Engineer: A histidine sits in a loop near the end of the target chain, far in sequence from the rest of the site. The target is a mannose-6-phosphate isomerase-like cupin from Kribbella, possibly a single domain of it, and the binder is a nanobody.

The target sequence: MTNEPIDLRAVLKTFDELWSPRIAARINDYDVRVTHVAGSYIWHVHETTDEFFLVLEGELSIALRDPDERVVSLTPGTVFVVPRGVYHRPFSDAGADIVVIDPAGTPTTGDTHDTLPDHIRTSTGIPLD

The starting nanobody: QVQLVESGGGLVRTGGSLRLSCAASGSDSIIILFKWYRQAPGLQREWIATINRNGRTRYASSVEGRFTGSRENEETVYLYLNNLEPEDTAVYYCEVLIAETNRRYWGQGTQVTVSS

The predicted pose of the binder on its target:
Amino acid sequence: MTNEPIDLRAVLKTFDELWSPRIAARINDYDVRVTHVAGSYIWHVHETTDEFFLVLEGELSIALRDPDERVVSLTPGTVFVVPRGVYHRPFSDAGADIVVIDPAGTPTTGDTHDTLPDHIRTSTGIPLD
Amino acid sequence: QVQLVESGGGLVRTGGSLRLSCAASGSDSIIILFKWYRQAPGLQREWIATINRNGRTRYASSVEGRFTGSRENEETVYLYLNNLEPEDTAVYYCEVLIAETNRRYWGQGTQVTVSS
């Protein structure tokens, strides 16, 4: 339809699923994805692609093996890019709404990941209506 | 094991108000989220509110401005239902997400009936 600005907060009000990104926009071959997060995701890696994280609201932590284990913390307006090949695990004890930018088709569980728990399912992003 | 008890439902006239509560018990685990859902007969369960551990709240557009969620403490949340309409008639459910296990638990629900 028409190309209009997209209100990411409005998109986030249309669903409540955790770890289930919606594709709010595309730029070149990249998705601009928005998602609700809470609790812990799984350790995973994207071997050939970097992964961009931005916090819109709440707090996000990312555990990294880079190469030693460390944790980075993001507050609203904070950006962090996980380099390709770095194992990471996003988590949020208080919950957050975030923007993730990946190449289109990138699975949320990466190229290599731990065994998936019941509450986590692989997604390549859900288009808006 | 976590036990959830929703309460506070009942019969109310259009324009009325109710306060629902959800109390969790039976675990030392940290509850990350409380969520409120509702299900009217013959319809799918509808998400209506989320209350994060720090008290931050989100609402579905269908109830925003009329319903208010609050967190009393680590184990108890309320949902204030104001300006109720017959379309709000449903069983209201609470769900929790537990930090250590990433497990979700549901209560048995509490009936809200809004008469015209």

Analyst: Every structure and outcome here is computed, and none is measured. Numbering runs sequentially along each chain, with no antibody scheme. Each round edits the template, the best binder so far. The starting one has no reliably predicted placement on the target.

Engineer: The first edit is p.Arg104His in CDR3, with no known contacts to lose. True or false: predicted binding changes very little.

Analyst: False; predicted binding deteriorates. The variant has no dependable placement either, so contacts cannot say why.

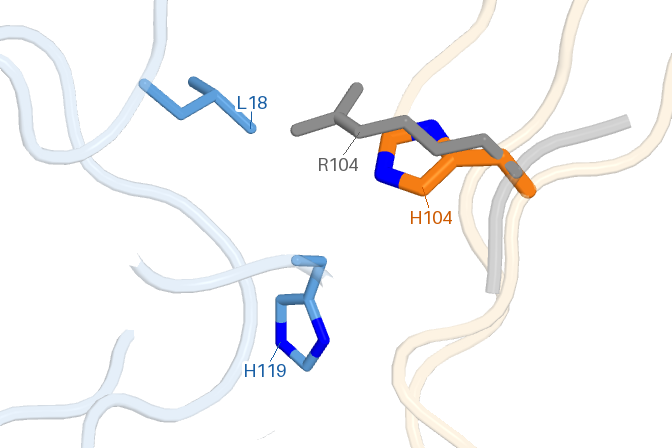
The p.Arg104His edit near target Leu18 and His119, with the old side chain gray, the new one orange and target residues blue. Only one of the repeated predictions is pictured each time, with dashes for its possible hydrogen bonds; the text goes by what most predictions agree on, which may be fewer bonds.

Engineer: Summarise the predicted consequence of p.Leu97Arg, also in CDR3.

Analyst: Reduced binding. A charge replaces a hydrophobic side chain, but with the docking still uncertain, I can't tie that to any target residue.

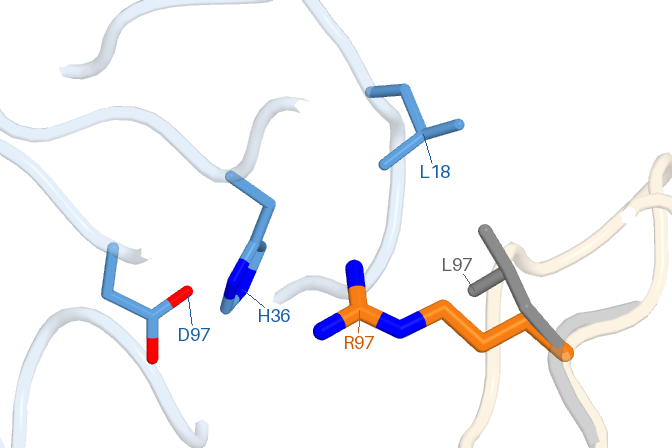
The p.Leu97Arg edit near target Leu18, His36 and Asp97, with the old binder laid onto the new pose.

Engineer: Does p.Asn52Ser, in CDR2, loosen the modelled hold?

Analyst: Yes, the modelled hold is reduced. The smaller polar side chain leaves the binder without a settled position.

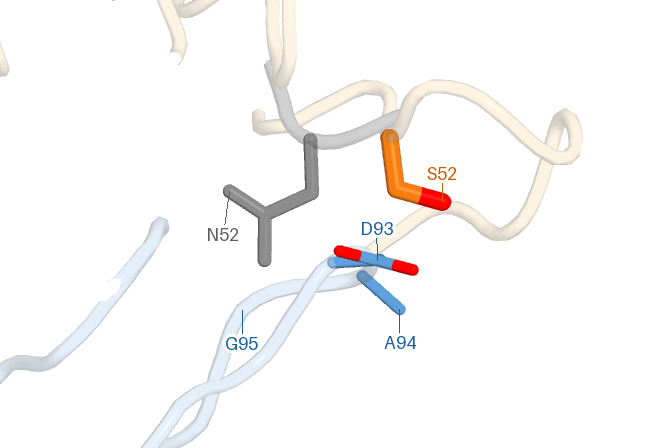
The p.Asn52Ser edit beside target Asp93, Ala94 and Gly95.

Engineer: Is the predicted effect of p.Lys35Asn, in CDR1, positive, negative or null?

Analyst: Negative. It removes a positive charge, though neither model is trustworthy enough to show whether that is the cause.

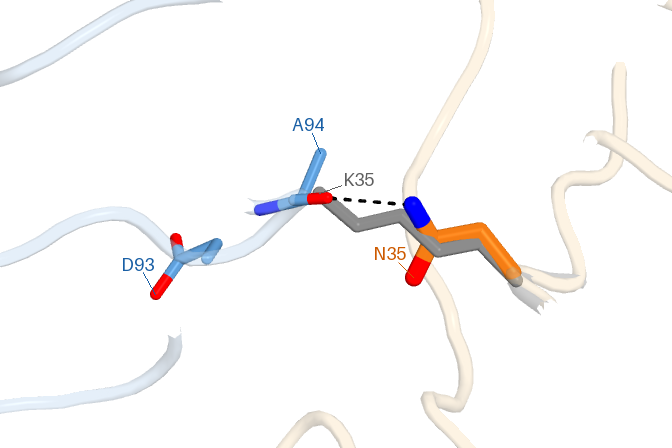
The p.Lys35Asn edit near target Asp93 and Ala94, with the old binder laid onto the new pose.

Engineer: Classify p.Arg56Asn/p.Asn102Gln, in CDR2 and CDR3, by expected affinity: enhancing, reducing or neutral.

Analyst: Affinity-reducing, in the prediction. No clear interface emerges, and the edits' effects can't be separated.

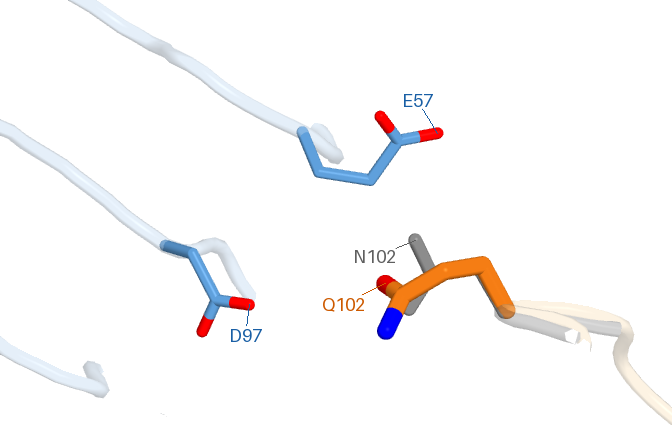
The p.Asn102Gln edit, with target Glu57 and Asp97 drawn and the old binder laid onto the new pose.

Engineer: Next is p.Leu33Tyr/p.Arg56His, in CDR1 and CDR2. True or false: computed binding stays much the same.

Analyst: False; computed binding deteriorates. The placement remains unresolved, and either edit could be responsible. The starting sequence is still the template.

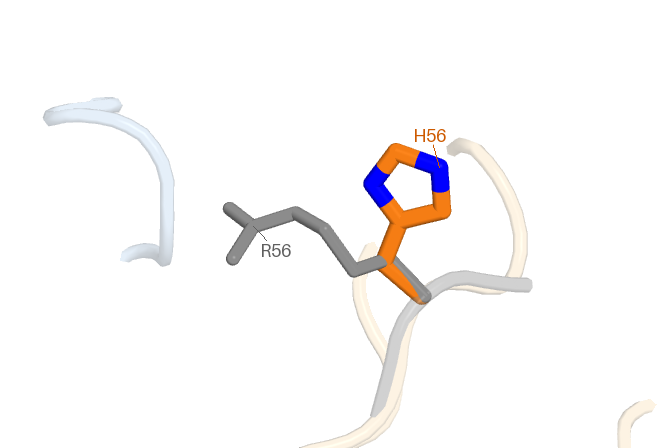
The p.Arg56His edit, with the old binder laid onto the new pose and no target residue close enough to draw.

Engineer: Summarise the prediction for p.Asn52Tyr, back at a CDR2 position with no established partner.

Analyst: Greatly enhanced binding, and this becomes the template. The binder now docks convincingly, with Tyr52 lying against target Ala94 and Gly95. Those loop residues offer only a methyl group and bare backbone, a shallow surface that a broad ring can plausibly cover better than asparagine or serine.

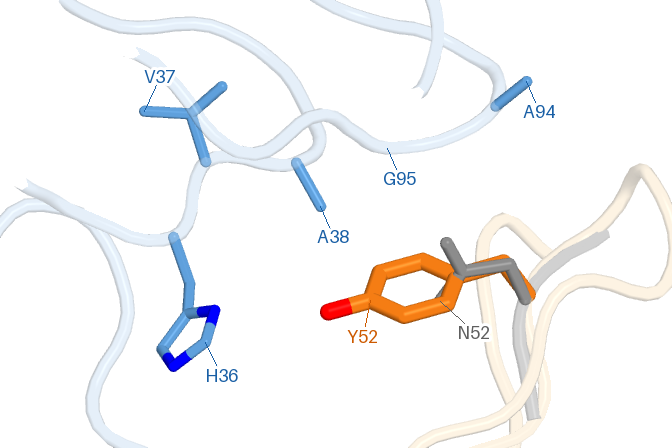
The p.Asn52Tyr edit among target His36, Val37, Ala38, Ala94 and Gly95.

Engineer: Ala99 in CDR3 makes no consistent contact with the target. Does p.Ala99Lys weaken the predicted hold?

Analyst: No, the predicted hold is about the same, so the template stays. Lys99 rests against target Asp93 and forms a salt bridge with it, while binder Ile32 loses its contact with target Ala38. The gain and loss may cancel, or an exposed ion pair may simply be worth little.

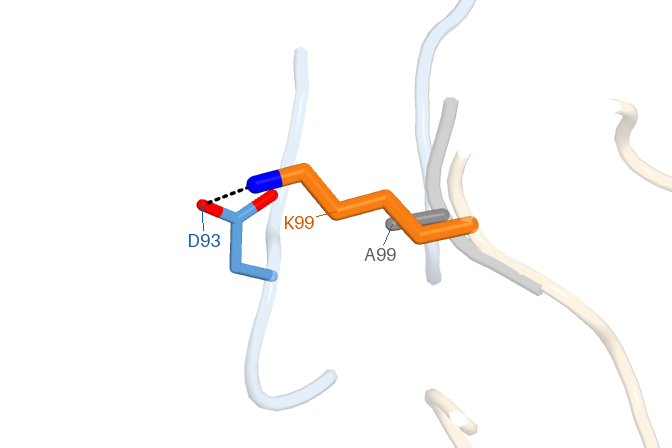
The p.Ala99Lys edit beside target Asp93.

Engineer: Arg58 in CDR2 hydrogen-bonds to the backbone of target Phe15 and to target His36, which it also lies against. Is the computed effect of p.Arg58His positive, negative or null?

Analyst: Negative. His58 still touches target His36, but the hydrogen bonds are gone. Histidine probably lacks the reach and spread of donors that let arginine link those parts of the target.

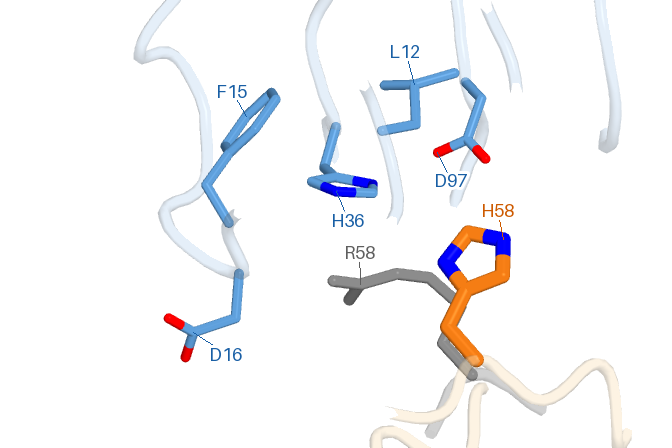
The p.Arg58His edit among target Leu12, Phe15, Asp16, His36 and Asp97.

Engineer: Arg56 forms salt bridges with target Glu57 and Asp97, while Asn102 touches and hydrogen-bonds to target His119, that outlying histidine. How would you classify p.Arg56Lys/p.Asn102Ile?

Analyst: Strongly affinity-reducing in the model, which no longer places the binder with confidence. Lysine keeps the charge but may span the acids less well, and isoleucine's side chain cannot hydrogen-bond. Either could account for it.

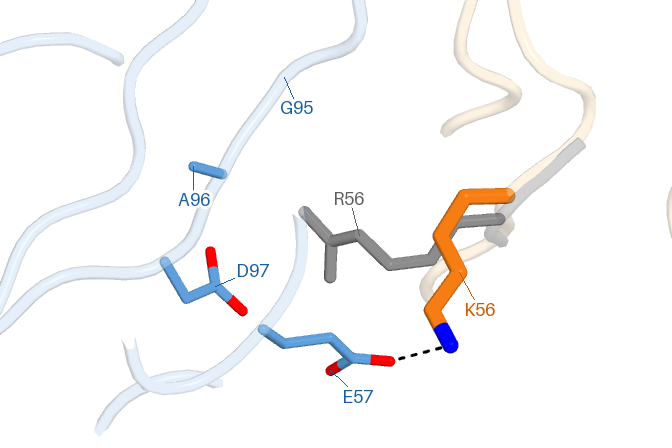
The p.Arg56Lys edit near target Glu57, Gly95, Ala96 and Asp97.

Engineer: Arg53 in CDR2 only grazes target Asp93 and Ala94, and Asn102 has its bond to target His119. True or false: p.Arg53Asn/p.Asn102Ser makes little predicted difference.

Analyst: False; predicted binding deteriorates sharply, and the docking becomes uncertain. Serine may be too short to keep the bond, or losing arginine's charge near an aspartate may matter. This pair can't tell us which.

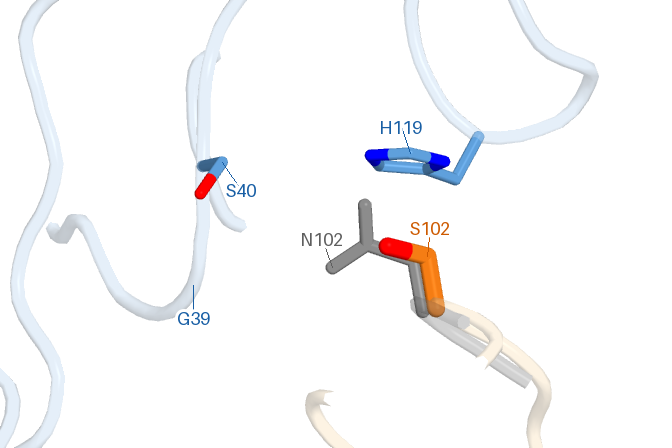
The p.Asn102Ser edit near target Gly39, Ser40 and His119, with the variant laid onto the earlier design's pose.

Engineer: Summarise the modelled consequence of p.Arg58Ser, replacing the arginine that bonds to target Phe15 and His36.

Analyst: Greatly reduced binding, with no dependable pose left. Histidine at least kept contact with target His36, whereas serine is probably too small even for that. The order suggests that both bulk and hydrogen bonding count here.

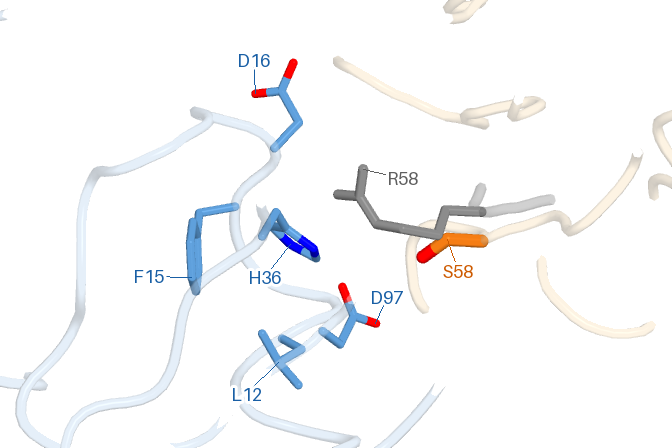
The p.Arg58Ser edit among target Leu12, Phe15, Asp16, His36 and Asp97.

Engineer: Does p.Arg53Lys, at that glancing contact with target Asp93 and Ala94, reduce the expected hold?

Analyst: No, the expected hold is essentially unaffected, and the template stays. Lys53 just brushes target Asp93. This looks like a peripheral position where either long, positive side chain will do.

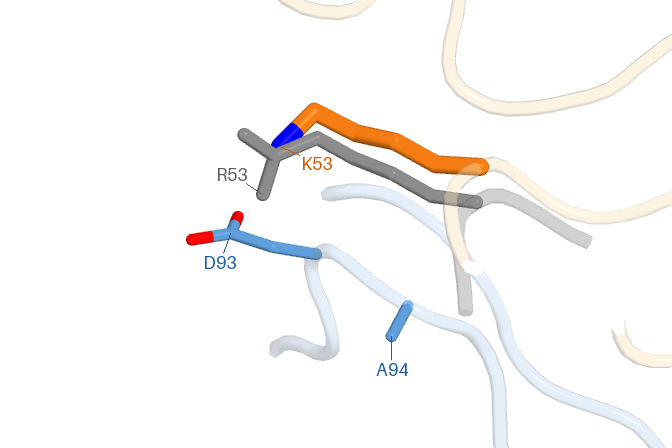
The p.Arg53Lys edit beside target Asp93 and Ala94.

Engineer: Now p.Arg56His comes alone, replacing the partner of target Glu57 and Asp97. Is the predicted effect positive, negative or null?

Analyst: Strongly negative, and the binder loses its defined placement. Histidine is shorter and mostly uncharged at neutral pH, so it is presumably a poor match for those carboxylates. This time the loss belongs to position 56 alone.

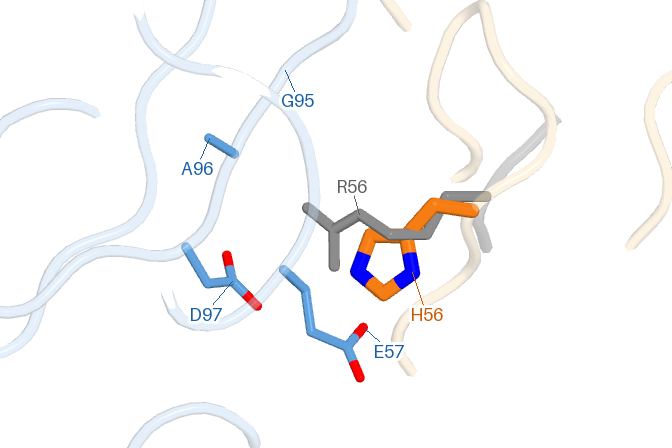
The p.Arg56His edit near target Glu57, Gly95, Ala96 and Asp97.

Engineer: Classify p.Tyr52Val, which replaces the ring lying on target Ala94 and Gly95.

Analyst: Strongly affinity-reducing, by prediction, with no reliable docking. Hydrophobic character alone seems insufficient. Short, branched valine probably can't cover the loop as tyrosine does.

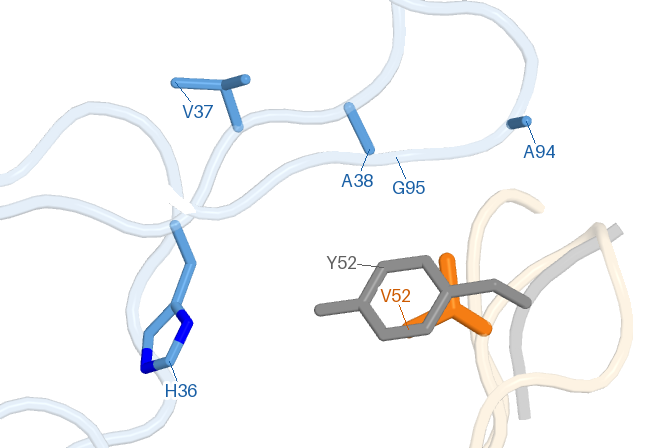
The p.Tyr52Val edit among target His36, Val37, Ala38, Ala94 and Gly95.

Engineer: Neither Ser29 in CDR1 nor Ala99 touches the target steadily. True or false: p.Ser29Phe/p.Ala99Lys leaves modelled binding nearly unchanged.

Analyst: False; modelled binding improves, and both edits join the template. Lys99 again meets target Asp93 in a salt bridge, while Phe29 finds no lasting partner. Since the lysine alone made little difference, phenylalanine seems to contribute, at least in its company. The contacts don't explain how.

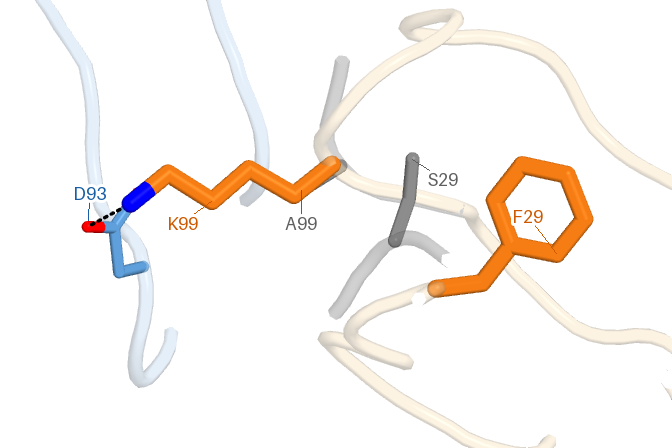
The p.Ser29Phe/p.Ala99Lys edits, with target Asp93 drawn.

Engineer: In this template, Tyr52 rests on target Gly95, and binder Leu97 on target Ala38. Summarise the prediction for p.Tyr52His/p.Leu97Phe.

Analyst: Greatly reduced binding, despite several new contacts. His52 stays on target Gly95 and hydrogen-bonds to the backbone of target Ala94. Phe97 spreads over target Leu18, Ala38 and Gly39. Binder Ile32 and Arg53 gain contact with target Ala94, and binder Leu33 with target Ala38.

However, binder Arg58 loses its hydrogen bond to the backbone of target Phe15, as also happened with p.Arg58His. The changed rings may shift the binder enough to break it, though I can't single out either edit.

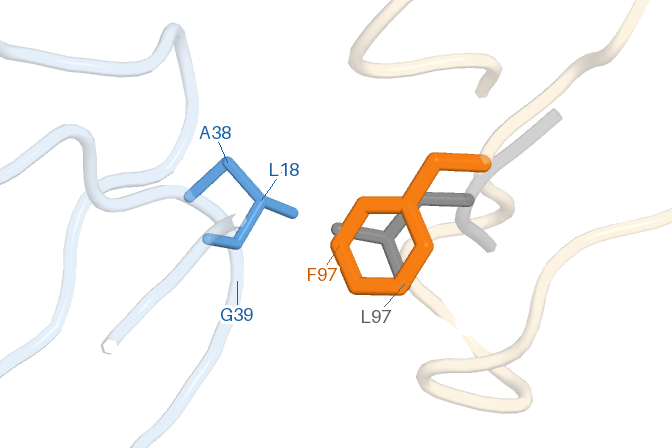
The p.Leu97Phe edit beside target Leu18, Ala38 and Gly39.

Engineer: Arg104 now lies against target His119. Does p.Arg104His reduce the predicted hold on this template?

Analyst: No, the predicted hold becomes firmer, and the edit is kept. His104 also lies against target His119, so the contacts alone don't explain the gain. A compact ring may fit there more neatly once the binder has a settled position. The same edit was unfavorable in the starting sequence, which shows how much background can matter.

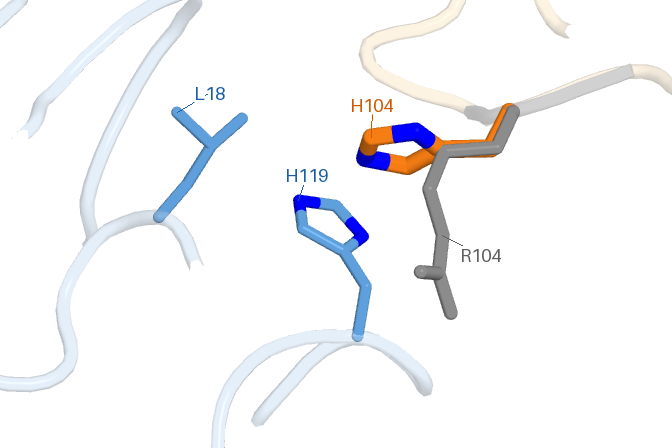
The p.Arg104His edit beside target Leu18 and His119.

Engineer: Which design is best overall?

Analyst: The one carrying p.Ser29Phe/p.Asn52Tyr/p.Ala99Lys/p.Arg104His. It has a confidently modelled interface and far better predicted binding than the start.

Its sequence: QVQLVESGGGLVRTGGSLRLSCAASGSDFIIILFKWYRQAPGLQREWIATIYRNGRTRYASSVEGRFTGSRENEETVYLYLNNLEPEDTAVYYCEVLIKETNRHYWGQGTQVTVSS

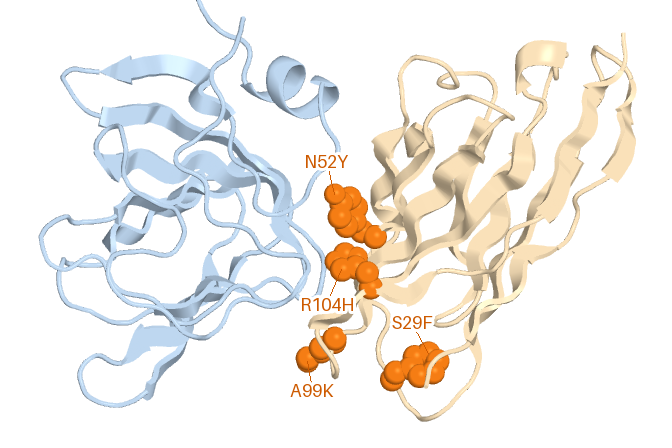
The whole final complex, with the target pale blue, the binder pale orange and side chains that differ from the start as orange spheres.

Engineer: So what does this target want from a binder?

Analyst: The predictions chiefly favor three CDR2 residues. Position 52 suits tyrosine, with its broad ring over target Gly95. Position 56 suits arginine, which in the final model pairs with target Asp97 and lies against target Glu57. Position 58 also suits arginine, reaching target His36 and the backbone of target Phe15.

In CDR3, they favor histidine at 104 against target His119, and lysine at 99 against target Asp93 when accompanied by Phe29 in CDR1. Leu97 covers target Ala38, and Asn102 ends up bonded to the backbone of target Ser40. Both look worth keeping, though in docked templates they change only in paired edits.

Further support in the model comes from binder Lys35, Tyr37 and Trp47 around target Asp16, binder Leu33 on target Leu18, and a salt bridge from binder Glu64 to target Lys13. Position 53 accepts arginine or lysine.

The predictions argue against small side chains at 52, against shortening or neutralising the arginines at 56 and 58, and against adding contacts at the cost of Arg58's hydrogen bond to the target backbone.